# Side-chain swaps in a nanobody against an SMI1/KNR4 family protein

The target was an SMI1/KNR4 family protein from Pseudomonadota, and the binder was a 123-residue nanobody (VHH). Both chains are numbered sequentially, without an antibody numbering scheme.

Target sequence: MLIDDALRKFVESFQNSGEPLGVMKYSDTKLQADKIDLPLTGEILYFYDHLILEDGPFFGCNPWISIIERNRFKRILEGWDNNPEWKDSYIIFAECNGDVLFCDSSDLKSPVYGSVQMEMYKLTDSLSEFLIIYSKFIEVEQIEFGGDVTDDDFNPKPEYLSRIEEELNKNLSSKLYIDNFMYFFFG

Starting nanobody: QVKLEESGGGSVQAGGSLRLSCAASGHDLRGSMVGWFRQVPGKEREGVARIDIASGFKWYADSVRDRFTISQDNAKNTVYLQMNSLKLEDTAIYYCTLGNFRGWYRGENNRVWGQGTQVTVSS

In silico complex, binder last:
């Protein structure tokens, strides 16, 4: 699973989601971007070097994410510098309704975590794994279910959540990561 | 904290129209399933219409299909229910709410309801 293949799939999933907002496009060539004072290395560096991001890219519904553009890194970090467990290598690259997705750039694979109420839950050992899994979530929601993922009481359809868990089981061997994924997006 | 405020209810003669509004504060509706329930006193609450704002998916109960239209105005962070060709059986208290996805895996009921708005249809 290579980061460039995962990133192309992720961009495709954005374009195939129902009504995505903003702009997210893949660039075959490294982007000319302003200097970033964050320690981007490995897969997260490739991510920002090869994604054109404009106007707050946002997609999915259940779950959904908004992708953090380079010019928003300082603002998104406000308040996190008071957390004694927050490391300088942590890069917030997406958010979901106030909860953040971040990776650890001290590892070239850029393992991904979700944070809910300042608690940190590891999701994947690499950014590429996260991007593929989220792309699968969009396929389930938009292609398999056509966006029709709740019952008449506005609760999640059990069959939708079962399909999400099945995709997690296909892509992750860790029950803990699977549980953390469900907790972050549906918990 | 999330707050939902319904408005636009009132009394109307059968065949008339009303437009309900659900305005949100403390929450951006763009990433939400939003919709309307109604309740006649002494009966169970029933779903009327819902919109999955990010995907564009809309659903209507059979009893209101082709008469009611759900829509959104993201700039005002508001969802609307346009109710046309109103019938006596549409008389109820109408509530807006969000889809119950946050906390579902934890077994939590984090459902947010407005206070409701009365719709009364007379002959």

The site on the target included an acidic loop (Gly146 to Pro156), the aromatic C-terminal segment (Met182 to Gly187), and patches around Glu19, Cys61 and Asn97. All structures, gains, losses and neutral effects described here were computed, not measured. Each variant was compared with the parent, meaning the best design at that point.

## 1. Y105N

Y105N in CDR3 was likely a major setback, and the complex could not be modelled with confidence. The parent's Tyr105 packed against target Met182 and Phe186 and hydrogen-bonded to Asp179, while its backbone paired with that of Phe186. Asparagine can form hydrogen bonds but is short and polar, so it probably could not cover this hydrophobic patch.

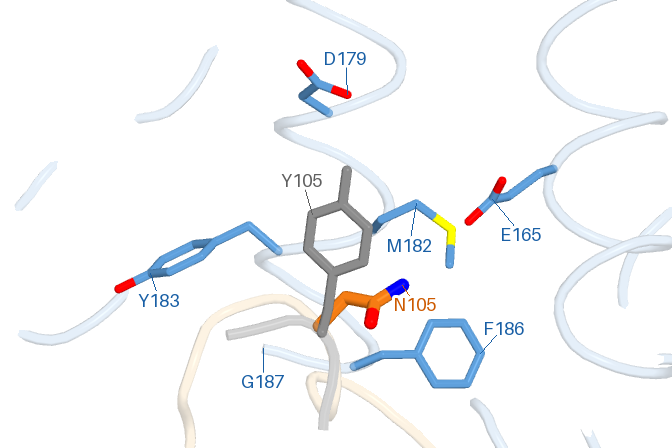
Y105N overlaid on the parent's pose near target Asp179, Met182 and Phe186, with the old side chain gray, the new one orange and target residues blue. These views use one predicted model apiece and draw its polar contacts as dashes; a bond that most other predictions lack is treated as absent in the text.

## 2. F57H

The computed effect of F57H on binding was strongly unfavorable, and no reliable pose emerged. In CDR2, Phe57 had rested on target Gly147 and Asp148. Glycine leaves the backbone exposed to a flat ring, and the smaller, more polar imidazole may have covered it poorly.

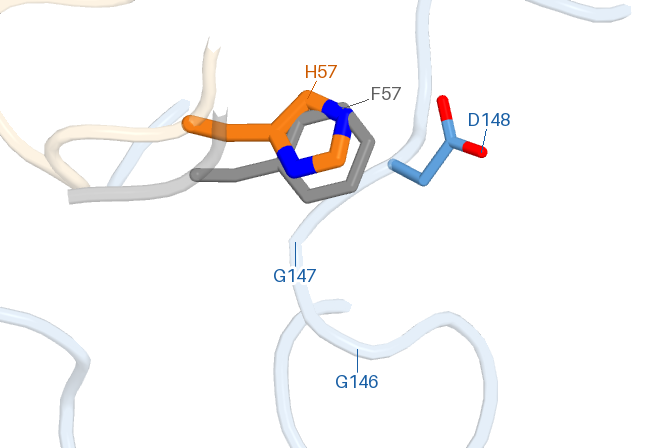
F57H beside target Gly146, Gly147 and Asp148.

## 3. R106L

After R106L, the nanobody was predicted to hold the target far more loosely than the parent did, with its placement uncertain. Arg106 of CDR3 had lain against target Tyr183 and Gly187 and hydrogen-bonded to the Gly187 backbone. Leucine has neither the reach nor the donor groups of arginine, which could explain the loss.

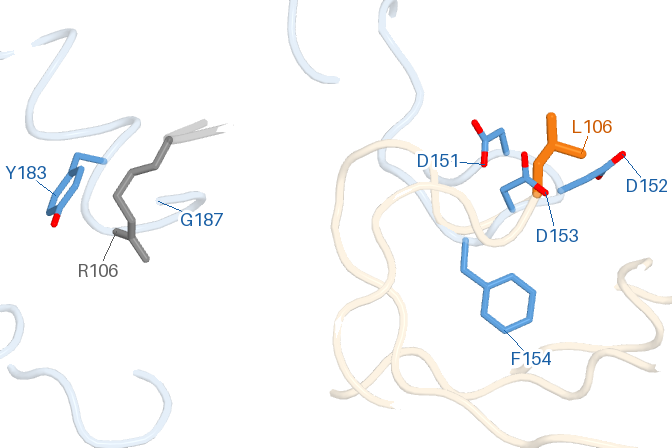
R106L superimposed on the parent's pose, with target Asp151 to Phe154, Tyr183 and Gly187.

## 4. R102V

The R102V variant was expected to bind much less tightly than the parent and yielded no dependable model. Arg102 in CDR3 had formed a salt bridge with target Asp99 and a hydrogen bond to the Phe184 backbone. The short, uncharged side chain of valine could supply neither.

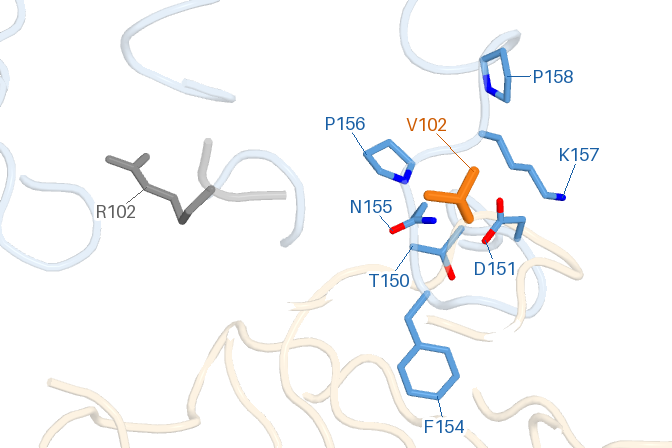
R102V placed on the parent's pose, with target Thr150, Asp151 and Phe154 to Pro158.

## 5. R50Y

Judged against the parent, the R50Y variant's predicted hold was far looser, and its pose was unresolved. Arg50 in CDR2 had made salt bridges with target Asp148 and Asp152, hydrogen-bonded to Thr150 and packed on Phe154. Tyrosine probably fared badly because it put a rigid, neutral ring against an acidic loop.

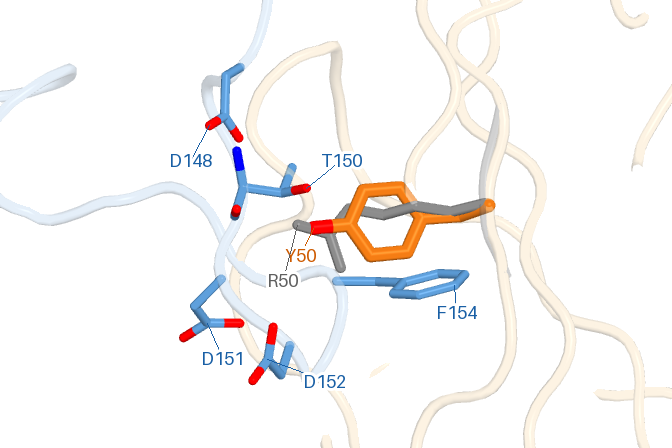
R50Y overlaid on the parent's pose near target Asp148, Thr150, Asp152 and Phe154.

## 6. F101Y

In the predictions, F101Y looked like a much worse binder than the parent, with no trustworthy pose. Phe101 of CDR3 had been surrounded by target Asn62, Val149, Thr150, Pro156, Tyr160 and Phe186. The swap added only a hydroxyl, suggesting that this largely nonpolar pocket lacked room or a hydrogen-bonding partner for it.

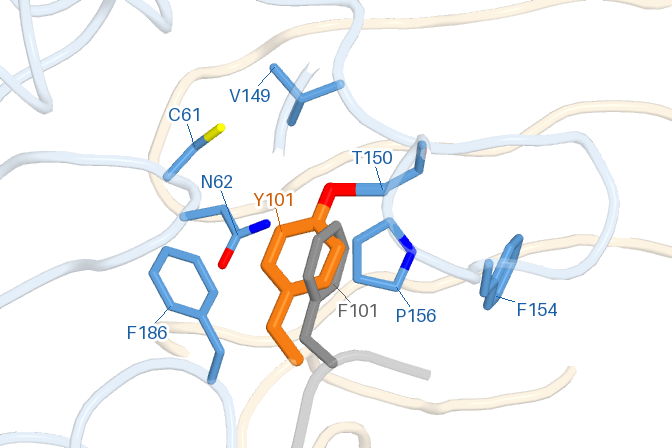
F101Y among target Asn62, Val149, Thr150, Pro156 and Phe186.

## 7. G31F

G31F in CDR1 was predicted to be a severe setback and left the binding mode uncertain. Gly31 had hydrogen-bonded through its backbone to target Trp64. A bulky ring may have blocked this close approach or disfavored the loop shape that glycine allowed.

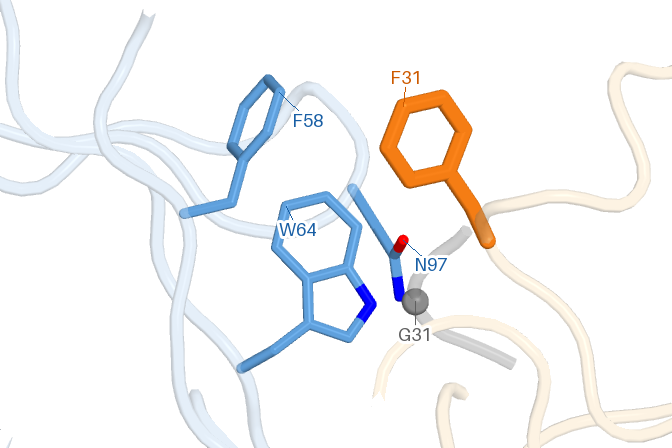
G31F near target Phe58, Trp64 and Asn97.

## 8. G103W

The modelled effect of G103W on binding was unfavorable. Gly103 in CDR3 had made backbone-to-backbone hydrogen bonds with target Phe186 and Gly187, whereas tryptophan only grazed these residues and Asn97. Elsewhere, the binder's Arg50 lost its salt bridge to Asp148 and its Asn100 lost hydrogen bonds to Phe154 and Asn155, while Phe101 and Arg102 gained some packing. The indole probably kept the backbones from pairing.

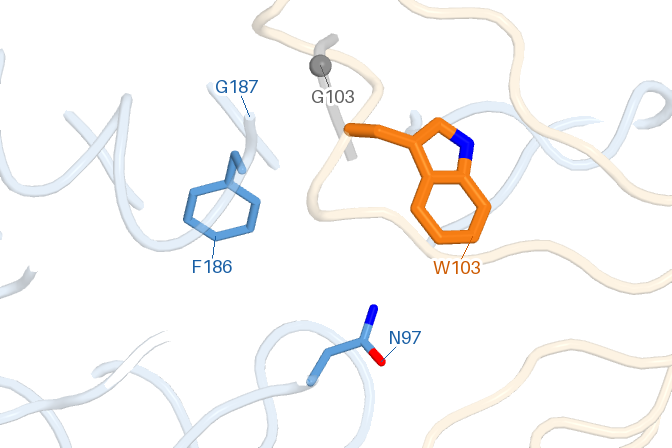
G103W beside target Asn97, Phe186 and Gly187.

## 9. Y105A

After Y105A, the computed grip on the target was looser than the parent's. Alanine gave up the tyrosine's contacts with target Asp179, Met182 and Phe186, instead touching Gly187 and pairing with its backbone. Framework Phe37 also came away from target Asp153 and Phe154, despite new contacts from CDR1 and CDR2. Together with Y105N, this suggested that position 105 needed a large ring.

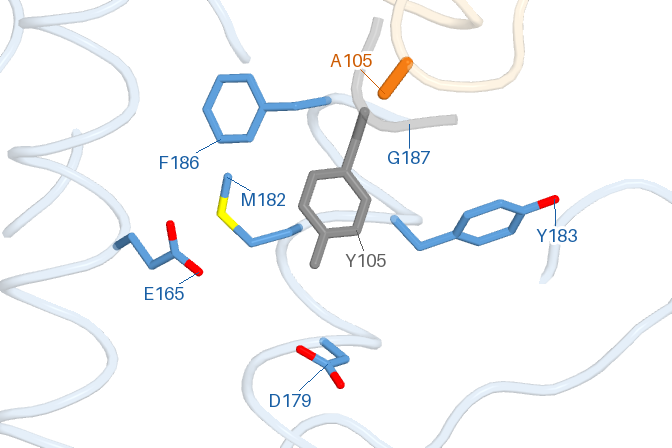
Y105A near target Asp179, Met182, Phe186 and Gly187.

## 10. G31L

The G31L variant was expected to bind less tightly than the parent. Leucine packed against target Phe58 and Trp64, but the backbone hydrogen bond to Trp64 disappeared. In CDR3, Gly103 also lost its bond to target Phe186, and Tyr105 its bond to Asp179. As with G31F, added bulk seemed to cost more than hydrophobic contact could repay.

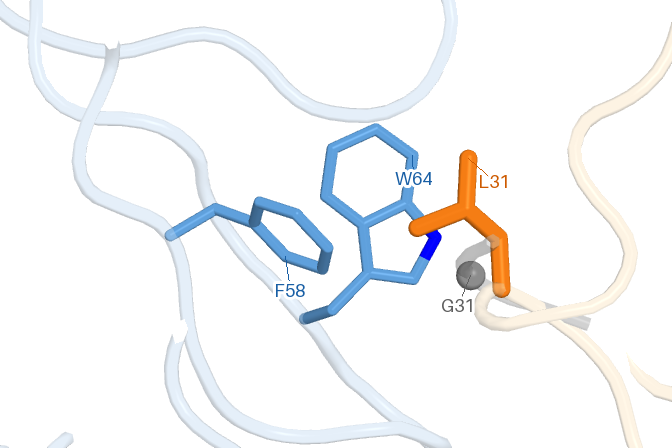
G31L beside target Phe58 and Trp64.

## 11. R30F

Relative to the parent, the R30F variant's modelled hold was neither firmer nor looser. Arg30 in CDR1 had packed on target Leu21, and phenylalanine kept that contact while reaching Phe58, so the charge appeared dispensable. The binder's Phe101 and Arg102 gained contacts, while Arg50 and Asn100 lost the same bonds as in G103W. The starting design remained the parent.

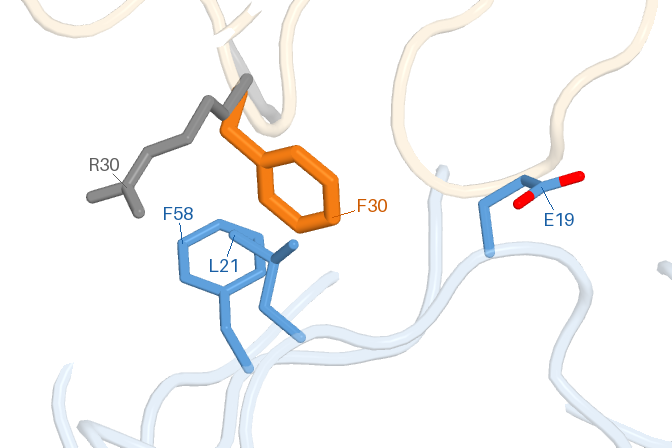
R30F near target Glu19, Leu21 and Phe58.

## 12. S32Y

S32Y looked, in the predictions, like a better binder than the parent and was carried forward. Ser32 in CDR1 had only brushed target Cys61, and tyrosine made similarly faint contact with Cys61 and Asn97. The binder's Arg50 gained packing on target Thr150, and Arg102 on Cys96.

The Arg50 bridge to Asp148 and the Asn100 hydrogen bonds were lost again, so their loss did not reliably signal a worse design. The larger ring may have supported neighboring loops, but its direct contacts did not explain the gain.

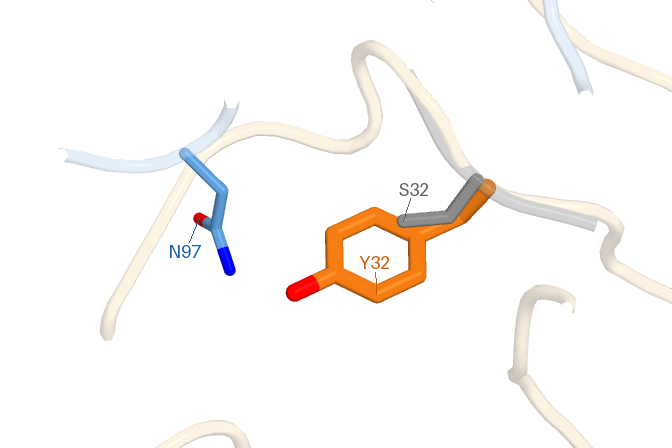
S32Y near target Asn97.

## 13. F57Y

F57Y, made on the S32Y parent, was likely a wash for predicted binding and was not kept. Like phenylalanine, tyrosine lay across target Gly146, Gly147 and Asp148, and it added a hydrogen bond to Asp148. That bond may merely have replaced one to water. Alongside F57H, the result suggested that the six-membered ring mattered most.

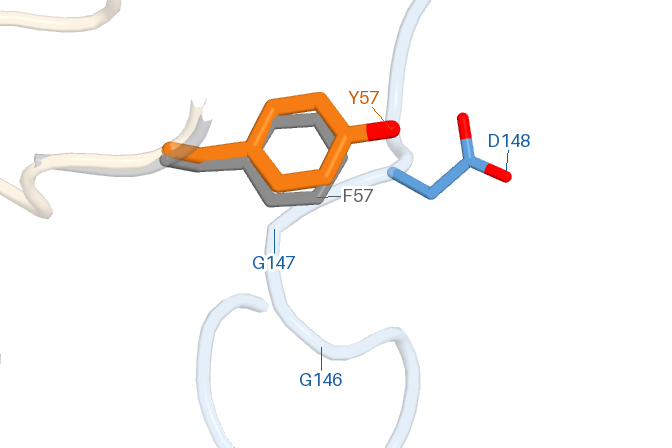
F57Y against target Gly146, Gly147 and Asp148.

## 14. A54G

The computed effect of A54G on binding was favorable, and the swap joined S32Y in the parent. Ala54 in CDR2 had packed on target Cys61 and paired with the Glu19 backbone. Glycine made only light contact with Glu19, Pro20, Phe58, Gly60 and Cys61.

Elsewhere, the binder's Asp52 no longer sat close to the like-charged target Glu141, and Arg102 gained packing on Asn97. Removing the methyl group may have let the loop settle with less repulsion.

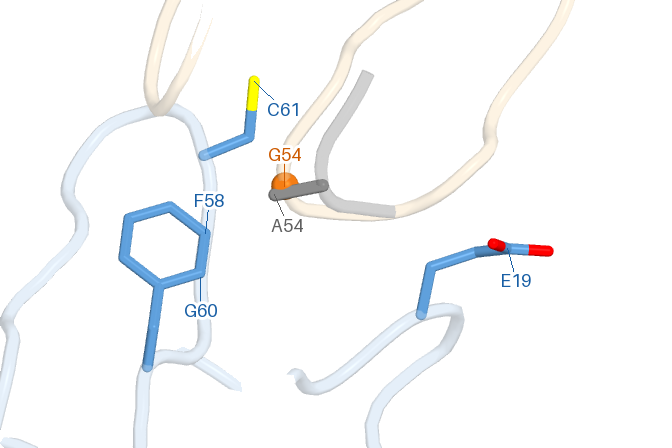
A54G near target Glu19, Phe58, Gly60 and Cys61.

## 15. K58R

After K58R, the nanobody was predicted to hold the target more tightly than the parent did, and the swap was kept. Lys58 in CDR2 had no persistent target contact, whereas arginine formed a salt bridge with target Glu19. Arg102 lost its packing on Asn97. Since the charge was unchanged, the gain probably came from the reach and broader hydrogen-bonding surface of the guanidinium group.

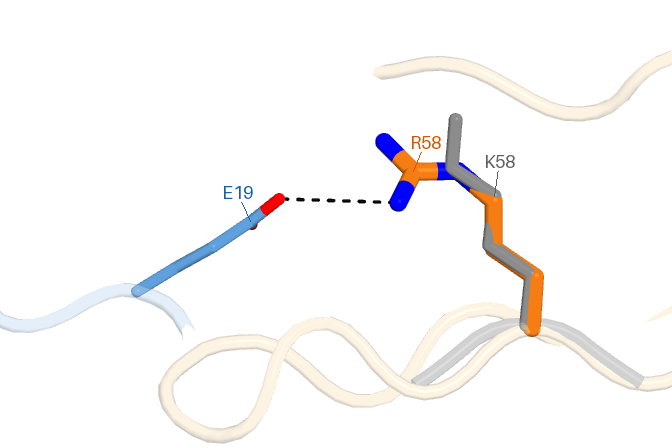
K58R beside target Glu19.

## The resulting design

The best design was S32Y + A54G + K58R. It was predicted to bind far better than the starting nanobody, and its interface was modelled with confidence.

Final nanobody: QVKLEESGGGSVQAGGSLRLSCAASGHDLRGYMVGWFRQVPGKEREGVARIDIGSGFRWYADSVRDRFTISQDNAKNTVYLQMNSLKLEDTAIYYCTLGNFRGWYRGENNRVWGQGTQVTVSS

In this model, Tyr32 and His27 hydrogen-bonded to target Asn97, offering a possible role for S32Y. Target Glu19 was held by the Arg58 salt bridge and by hydrogen bonds from the Gly54 backbone and framework Gln72.

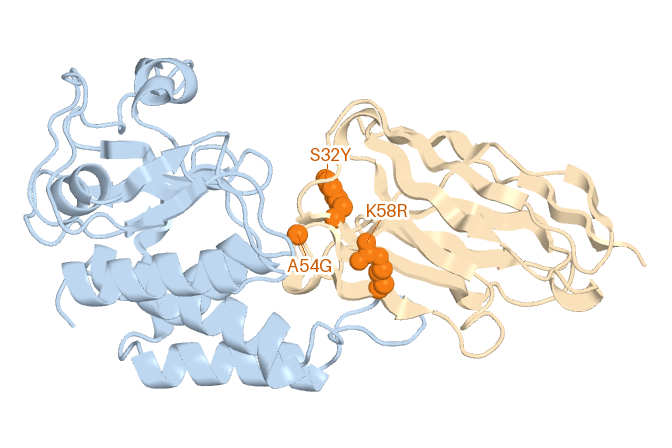
The final complex, with the target pale blue, the nanobody pale orange and side chains that differ from the start shown as orange spheres.

## What the predictions favor

CDR3 carried much of the modelled interface. The predictions favored phenylalanine at binder position 101 for the nonpolar pocket, glycine at 103 for backbone pairing with target Phe186, and tyrosine at 105 over Met182 and Phe186. Arginine was preferred at 102, facing Asp99, and at 106, against the target's C-terminus.

Along the acidic loop, they favored arginine at binder position 50 and phenylalanine or tyrosine at 57. Toward target Glu19, glycine at 54 and arginine at 58 were preferred. In CDR1, the models favored glycine at 31 and tyrosine at 32, while 30 accepted arginine or phenylalanine.

The predictions argued against bulk at 31 or 103, a hydroxyl on the ring at 101, small residues at 105 and histidine at 57. They also disfavored each neutral replacement tried for the arginines at 50, 102 and 106.